Interviewer: The starting design is a 90-residue minibinder against pyridoxamine 5'-phosphate oxidase from Chloroflexota.

Target: MPRLERPHFDPSYGITGEPEGASWPATEAKLAASRNYWVATTRRDGAPHAKPVWGLWRDGALWFGCAANSVTGRNLARDPRIAVHLESGDDTVILEGRVQVIAPTPELVLAYNRKYAQPDDQEAEGAAWYRFAPSVALTWLESDFLKTAARWVFN

Binder: GDDDDDDDDDDDDAEALILLAEQYLEAIEEQARNYDARTLRYLRRRAASIVAFLVSTARKLGVDFDPRVLLRVLANDPELREELRELLER

Structure prediction before any mutation:
């Protein structure tokens, strides 16, 4: 369980109390239920790059893959820092941290293939695989921002 | 989107691929501590396959890279080193 903190927004946003509407288990349910994960990476010159990926949320981490010889793959090889967010800006989940390269187990590949209705033994040639356990997460509901905006810190 | 990958020349792309290959070799050494022999054999084959793919792709991008440098990095995993050697030699 990560530690809940008050988010680091400008005081003019008016956040004054504990984020009483925030729940990490509920956030994990959203992460697990999502089909697309938007990953942001850093190009060699520092410019941002973003794309959606497929992935599995489990065991406190996002497990995802991409073509190793893609912009995302090369960006992460040079700089493992990543931000990941879900689809909604109104029910927002943002994860920040670093990826770790991993060789996927058969069980991970099977679970991934089943989530996305692929053949059980499907493997993309040249795919790189990553484990992303966030160091920080940011969550809020736009409709109840002052009571729900939260920063989650992991150790 | 980009005219070439990161608007960079082929040597920069090949450098990233070699960095990733080294990261895979390090990753499998870490993972080896956590799995039984059957699973570890699979993980080693998977890691060797992606490393060979990355090295081959870097060579196609014009980098004169000696893949035997990677074999020396693998001093602590003779099985992975042998698997990779066979793949890199065809």
């Amino acid at each position: 369980m990560p530690r809940l903190e008050r988010p680091h927004f400008d005081p003019s946003y008016g956040i004054t109390g504990e984020p009483e509407g925030a729940s990490w288990p509920a956030t994990e349910a959203k992460l697990a239920a999502s089909r697309n994960y938007w990953v942001a990476t850093t190009r060699r010159d520092g410019a941002p790059h973003a794309k959606p990926v497929w992935g599995l949320w489990r065991d406190g981490a996002l497990w995802f893959g991409c073509a190793a010889n893609s912009v995302t793959g090369r960006n992460l090889a040079r700089d493992p820092r990543i931000a990941v967010h879900l689809e909604s800006g109104d029910d927002t989940v943002i994860l920040e941290g670093r990826v770790q390269v991993i060789a996927p187990t058969p069980e991970l590949v099977l679970a991934y293939n089943r989530k996305y209705a692929q053949p059980d033994d499907q493997e993309a040639e040249g795919a790189a695989w990553y484990r992303f356990a966030p160091s920080v997460a940011l969550t809020w509901l736009e409709s109840d921002f002052l009571k729900t905006a939260a920063r989650w810190v992991f150790n | 989107g980009d005219d070439d990958d990161d608007d960079d020349d082929d040597d920069d792309d090949a450098e990233a691929l070699i960095l990733l290959a080294e990261q895979y070799l390090e990753a499998i050494e870490e993972q080896a501590r956590n799995y039984d022999a059957r699973t570890l054999r699979y993980l080693r084959r998977r890691a060797a396959s992606i490393v060979a793919f990355l090295v081959s792709t870097a060579r196609k991008l014009g980098v004169d890279f000696d893949p035997r440098v990677l074999l020396r990095v693998l001093a602590n995993d003779p099985e992975l080193r042998e698997e990779l050697r066979e793949l890199l030699e065809r």

How does it sit?

Designer: Its first helix lies across target R74 and V101 to A103, its second meets target P104 to P106 and G126, and its acidic opening stretch pairs with target arginines. The structures and binding effects may be plausible, but all are computed, not measured.

Interviewer: What does the binder mutant D12A/A16L do?

Designer: Loop residue D12 forms a salt bridge with target R44, and A16, in helix 1, touches target R74. Predicted binding is greatly reduced, with no reliable pose. Lost charge or added bulk could be responsible.

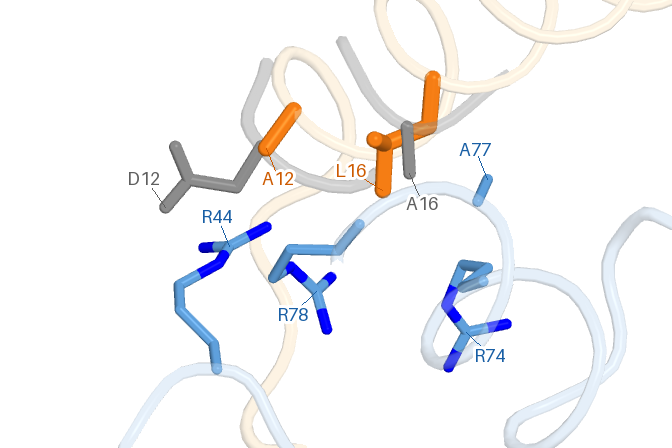
D12A/A16L near target R44 and R74, with old side chains gray, new ones orange and target residues blue. Throughout, dashed lines are the polar contacts of just the one model drawn; some don't hold up in repeat predictions, and the text doesn't count them.

Interviewer: And D5V/A16Y/Q23L/L54N?

Designer: D5 and A16 meet target R74, Q23 hydrogen-bonds to target A77's backbone, and L54 grazes target A68. This comes out far behind in the prediction. Y16 adds target A68 and N69, and N54 bonds to target G126, but D5's salt bridge and Q23's hydrogen bond vanish, perhaps outweighing those gains.

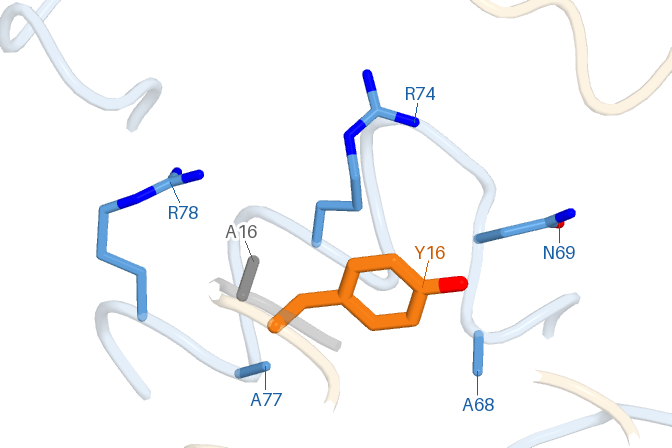
A16Y with target A68, N69 and R74.

Interviewer: What about Y24A/Y42M?

Designer: Y24, in helix 1, rests against target V101, I102 and A128 and hydrogen-bonds to the I102 and W129 backbones. Y42, in helix 2, covers target T105 and P106. Computed binding drops sharply, leaving the placement uncertain. Alanine probably leaves a hollow, though methionine may contribute.

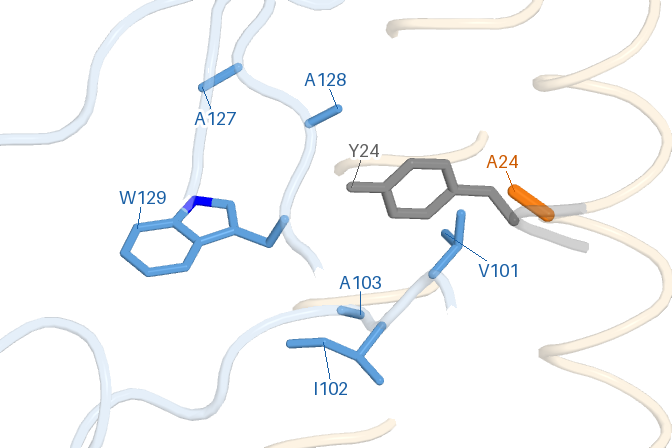
Y24A laid onto the earlier pose, near target V101, I102 and W129.

Interviewer: How does L19F/F53L fare?

Designer: L19 brushes target A77, and F53 lies against target G126. The mutant is predicted to bind much worse, with no dependable structure to explain why.

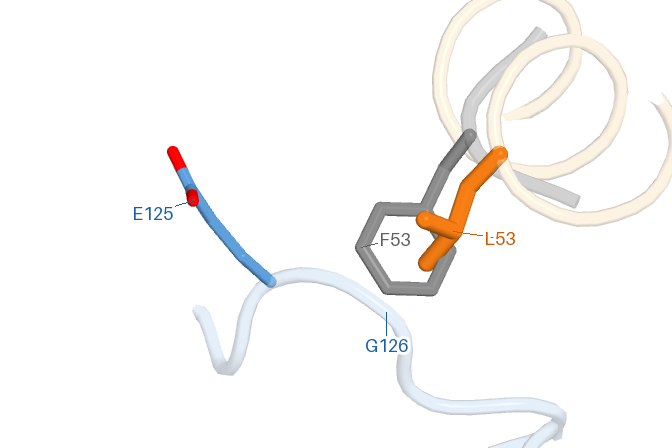
F53L beside target E125 and G126.

Interviewer: And D8E/L17Q/Y24R/Y42W?

Designer: D8 has no stable partner, L17 touches target N69, and the tyrosines cover the target's V101 and T105 patches. Predicted binding is reduced. Q17 adds target R74 and W42 bonds to target E123, while R24 trades tyrosine's backbone bonds for one to target A127. Binder L43 and I50 lose contact, suggesting poorer seating.

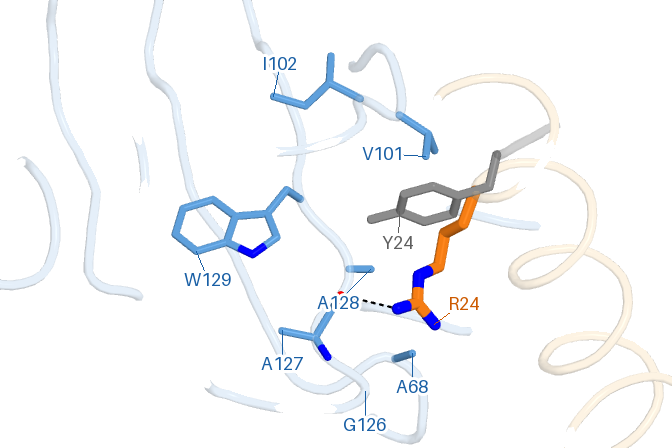
Y24R among target V101, A127 and A128.

Interviewer: What happens with L17R/Y24P?

Designer: These replace the residues against target N69 and V101. The result is far inferior by the score and has no trustworthy pose. Proline may distort helix 1, and arginine may be repelled by target R74.

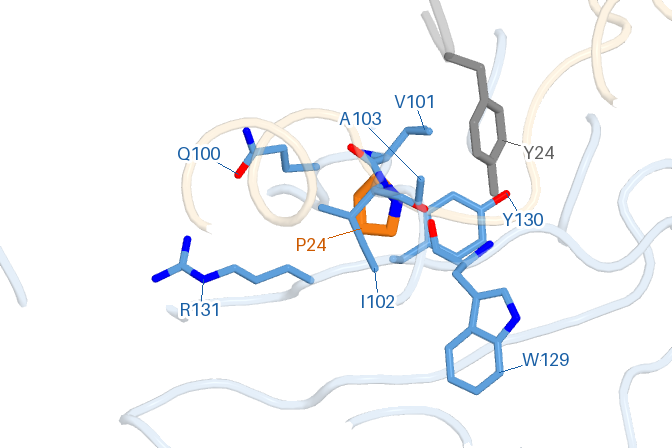
Y24P laid onto the earlier pose, near target V101, I102 and W129.

Interviewer: And A16I/A27V/I28L/L54V?

Designer: The alanines touch target R74 and V101, while I28 and L54 skim target A103 and A68. Computed binding goes down steeply, and no clear arrangement emerges. Branched side chains may crowd spaces that suit alanine.

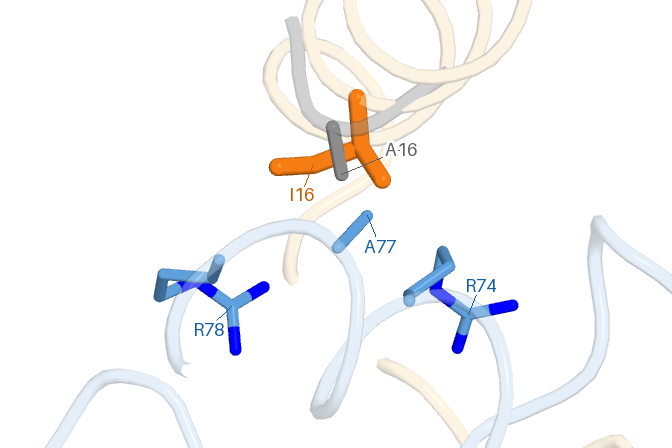
A16I beside target R74, A77 and R78.

Interviewer: What does L17N/Y24F give?

Designer: L17 meets target N69, and Y24 bonds to the target backbone. This pair falls far behind in the prediction, without a settled pose. Phenylalanine lacks the hydroxyl and asparagine suits helices poorly, so either might matter.

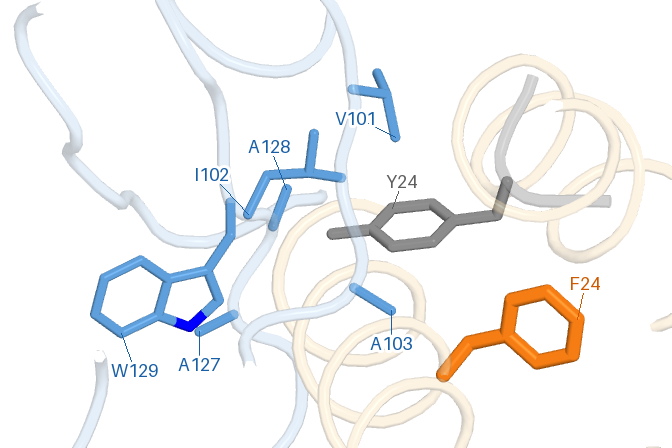
Y24F laid onto the earlier pose, near target I102 and W129.

Interviewer: And L19M/L20E/Y24E/F53L?

Designer: L19 grazes target A77, L20 and Y24 share target V101, and F53 covers target G126. Predicted binding is heavily reduced and the pose is unresolved. Burying carboxylates against a nonpolar patch is probably costly.

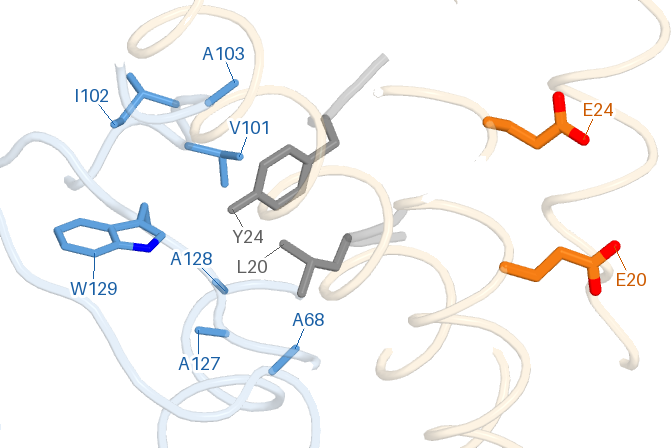
L20E/Y24E laid onto the earlier pose, near target A68, V101 and I102.

Interviewer: How about Q31I/F53L?

Designer: Q31, in helix 1, hydrogen-bonds to target A103's backbone, and F53 meets target G126. The mutant is predicted to bind far worse. Both new residues only skim those partners, and binder Y24 loses its bond to target W129. Isoleucine's side chain cannot hydrogen-bond and leucine offers less surface, so both may hurt.

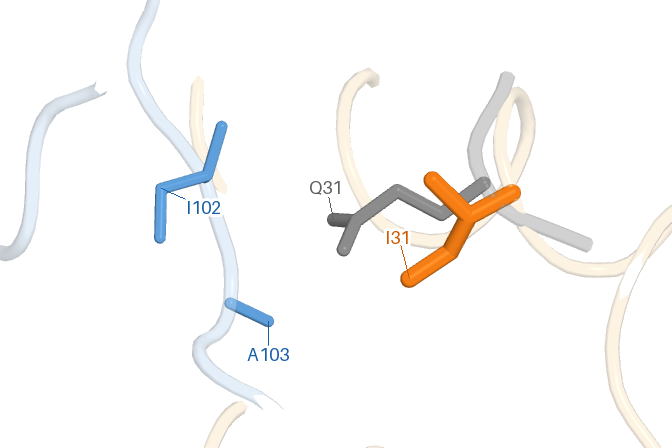
Q31I beside target I102 and A103.

Interviewer: And D13Q/Y24F?

Designer: D13, in helix 1, touches target R74, and Y24 bonds to target I102 and W129. Predicted binding is essentially unchanged, so the start remains the running best. Q13 gains a hydrogen bond to target N69, while F24 lies along target V101 to A103 without the backbone bonds. The hydroxyl seems dispensable here, casting suspicion on L17N earlier, although Q13 may be compensating.

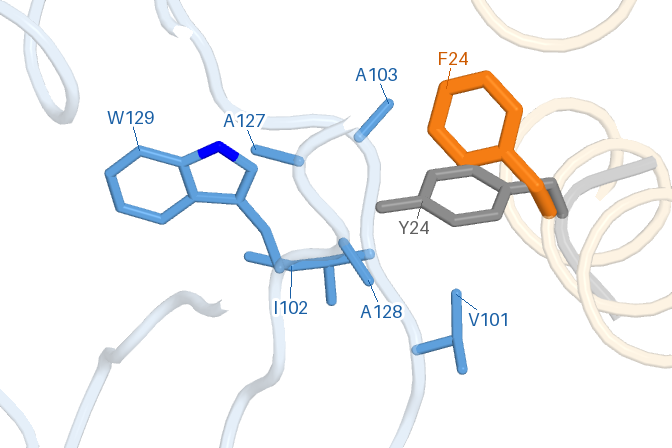
Y24F against target V101, I102 and A103.

Interviewer: What about D12Y/Y35N?

Designer: Both sit in loops, D12 pairing with target R44 and Y35 touching target T105. Computed binding goes down. Y12 shifts to target R74, and N35 hardly reaches T105. Losing the salt bridge or the ring's packing could explain it.

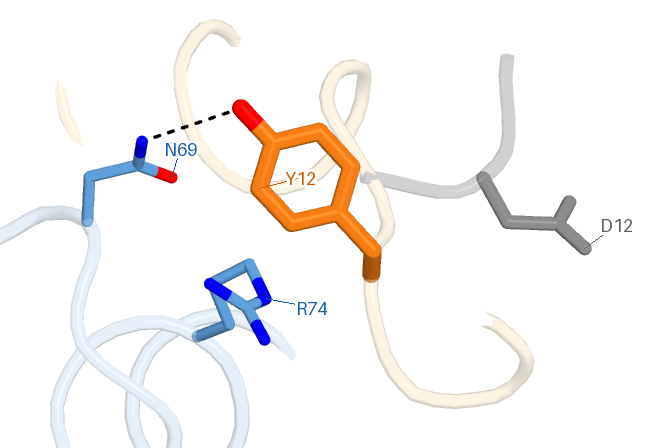
D12Y near target N69 and R74, with the old binder laid onto the new pose.

Interviewer: And F53W/K60R?

Designer: In helix 2, F53 rests on target G126, while K60 has no lasting contact. This comes out ahead in the prediction and becomes the running best. W53 spans target E125 and G126, whereas R60 stays unengaged. Glycine leaves backbone exposed, which plausibly suits a broader ring, though neither replacement is tested alone.

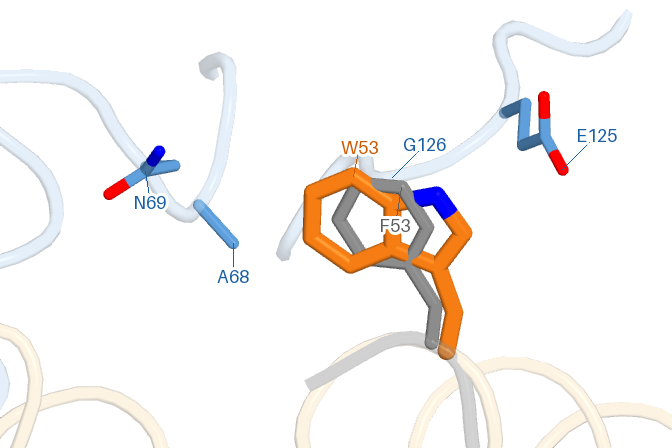
F53W beside target E125 and G126.

Interviewer: What does R38E/R46Y/I50F/P78D do on that background?

Designer: R46 touches target P104 and forms a salt bridge with target E123, and I50 grazes target A127. R38 and P78 lack steady partners. Predicted binding is improved, and all four replacements carry forward. Y46 covers target A103 and P104, F50 spreads over target G126 to A128, and the new acids stay free. Wider aromatic packing may more than repay the lost salt bridge.

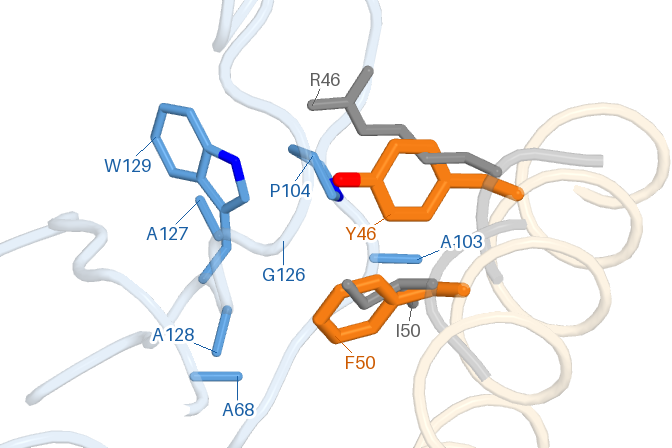
R46Y/I50F with target A103, P104 and G126 to A128.

Interviewer: And D13V/L19R?

Designer: In the running best, D13 forms a salt bridge with target R74, and L19 lies against target A77 and R78. The mutant is inferior by the score. Both positions keep their neighbours, but valine cannot pair with a charge, and R19 may repel target R78.

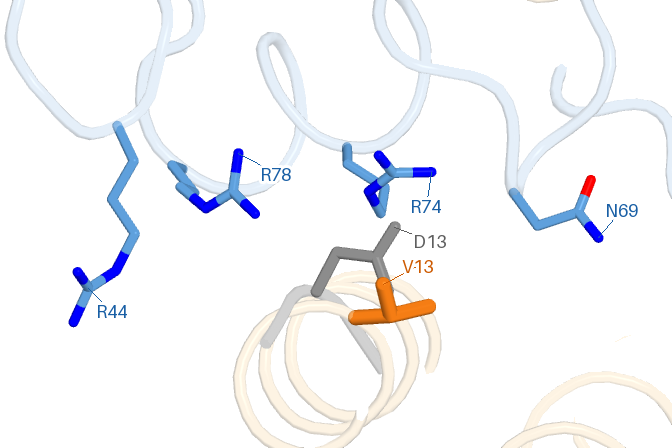
D13V near target R74 and R78.

Interviewer: What about D13V/A37E?

Designer: D13 again pairs with target R74, and A37, in helix 2, has no regular partner. Computed binding goes down. V13 still touches that arginine, E37 stays free, and binder Y24, A27 and Q31 lose some contacts. Acids in the binder's opening loop gain salt bridges in both D13V mutants, apparently without making up for D13.

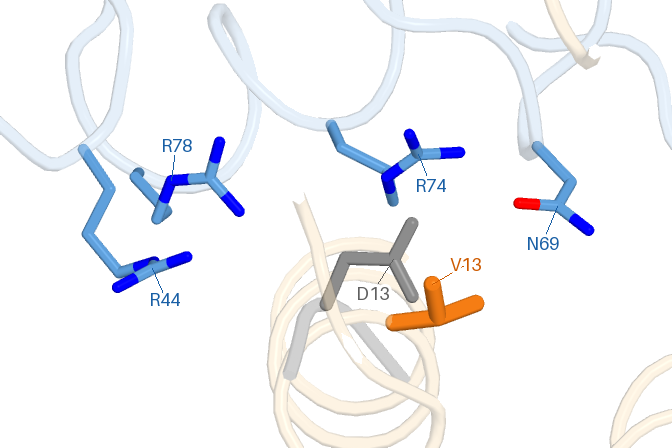
D13V with target N69 and R74.

Interviewer: Which design is best overall?

Designer: The one carrying R38E/R46Y/I50F/F53W/K60R/P78D. It is predicted to bind better than the start, with a confidently modelled interface in which W53 also hydrogen-bonds to target E125.

Final binder: GDDDDDDDDDDDDAEALILLAEQYLEAIEEQARNYDAETLRYLRRYAASFVAWLVSTARRLGVDFDPRVLLRVLANDDELREELRELLER

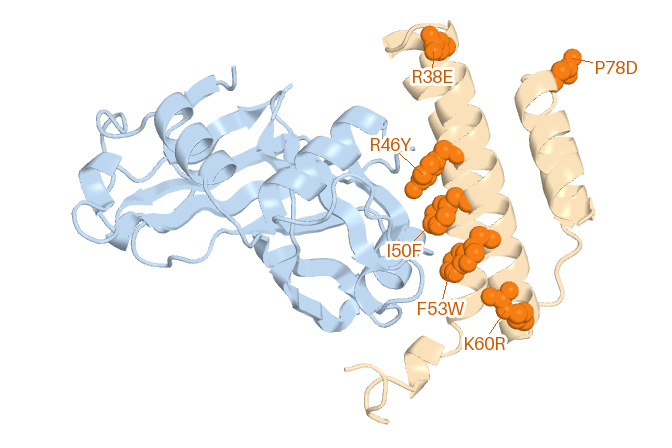
The final complex, target pale blue and binder pale orange, with side chains that differ from the start as orange spheres.

Interviewer: So what does this target want from a binder?

Designer: The predictions favor broad aromatics on helix 2: Y46 against target A103 and P104, and F50 and W53 along target E125 to A128. On helix 1 they favor an aromatic ring at 24, leucines at 17 and 20, alanines at 16 and 27, glutamines at 23 and 31 to bond with the target backbone, and aspartate at 13 facing target R74. Every mutant combines replacements, so these preferences are inferred. The predictions argue against charge at 20 or 24, alanine or proline at 24, bulk at 16, valine at 13 and leucine at 53.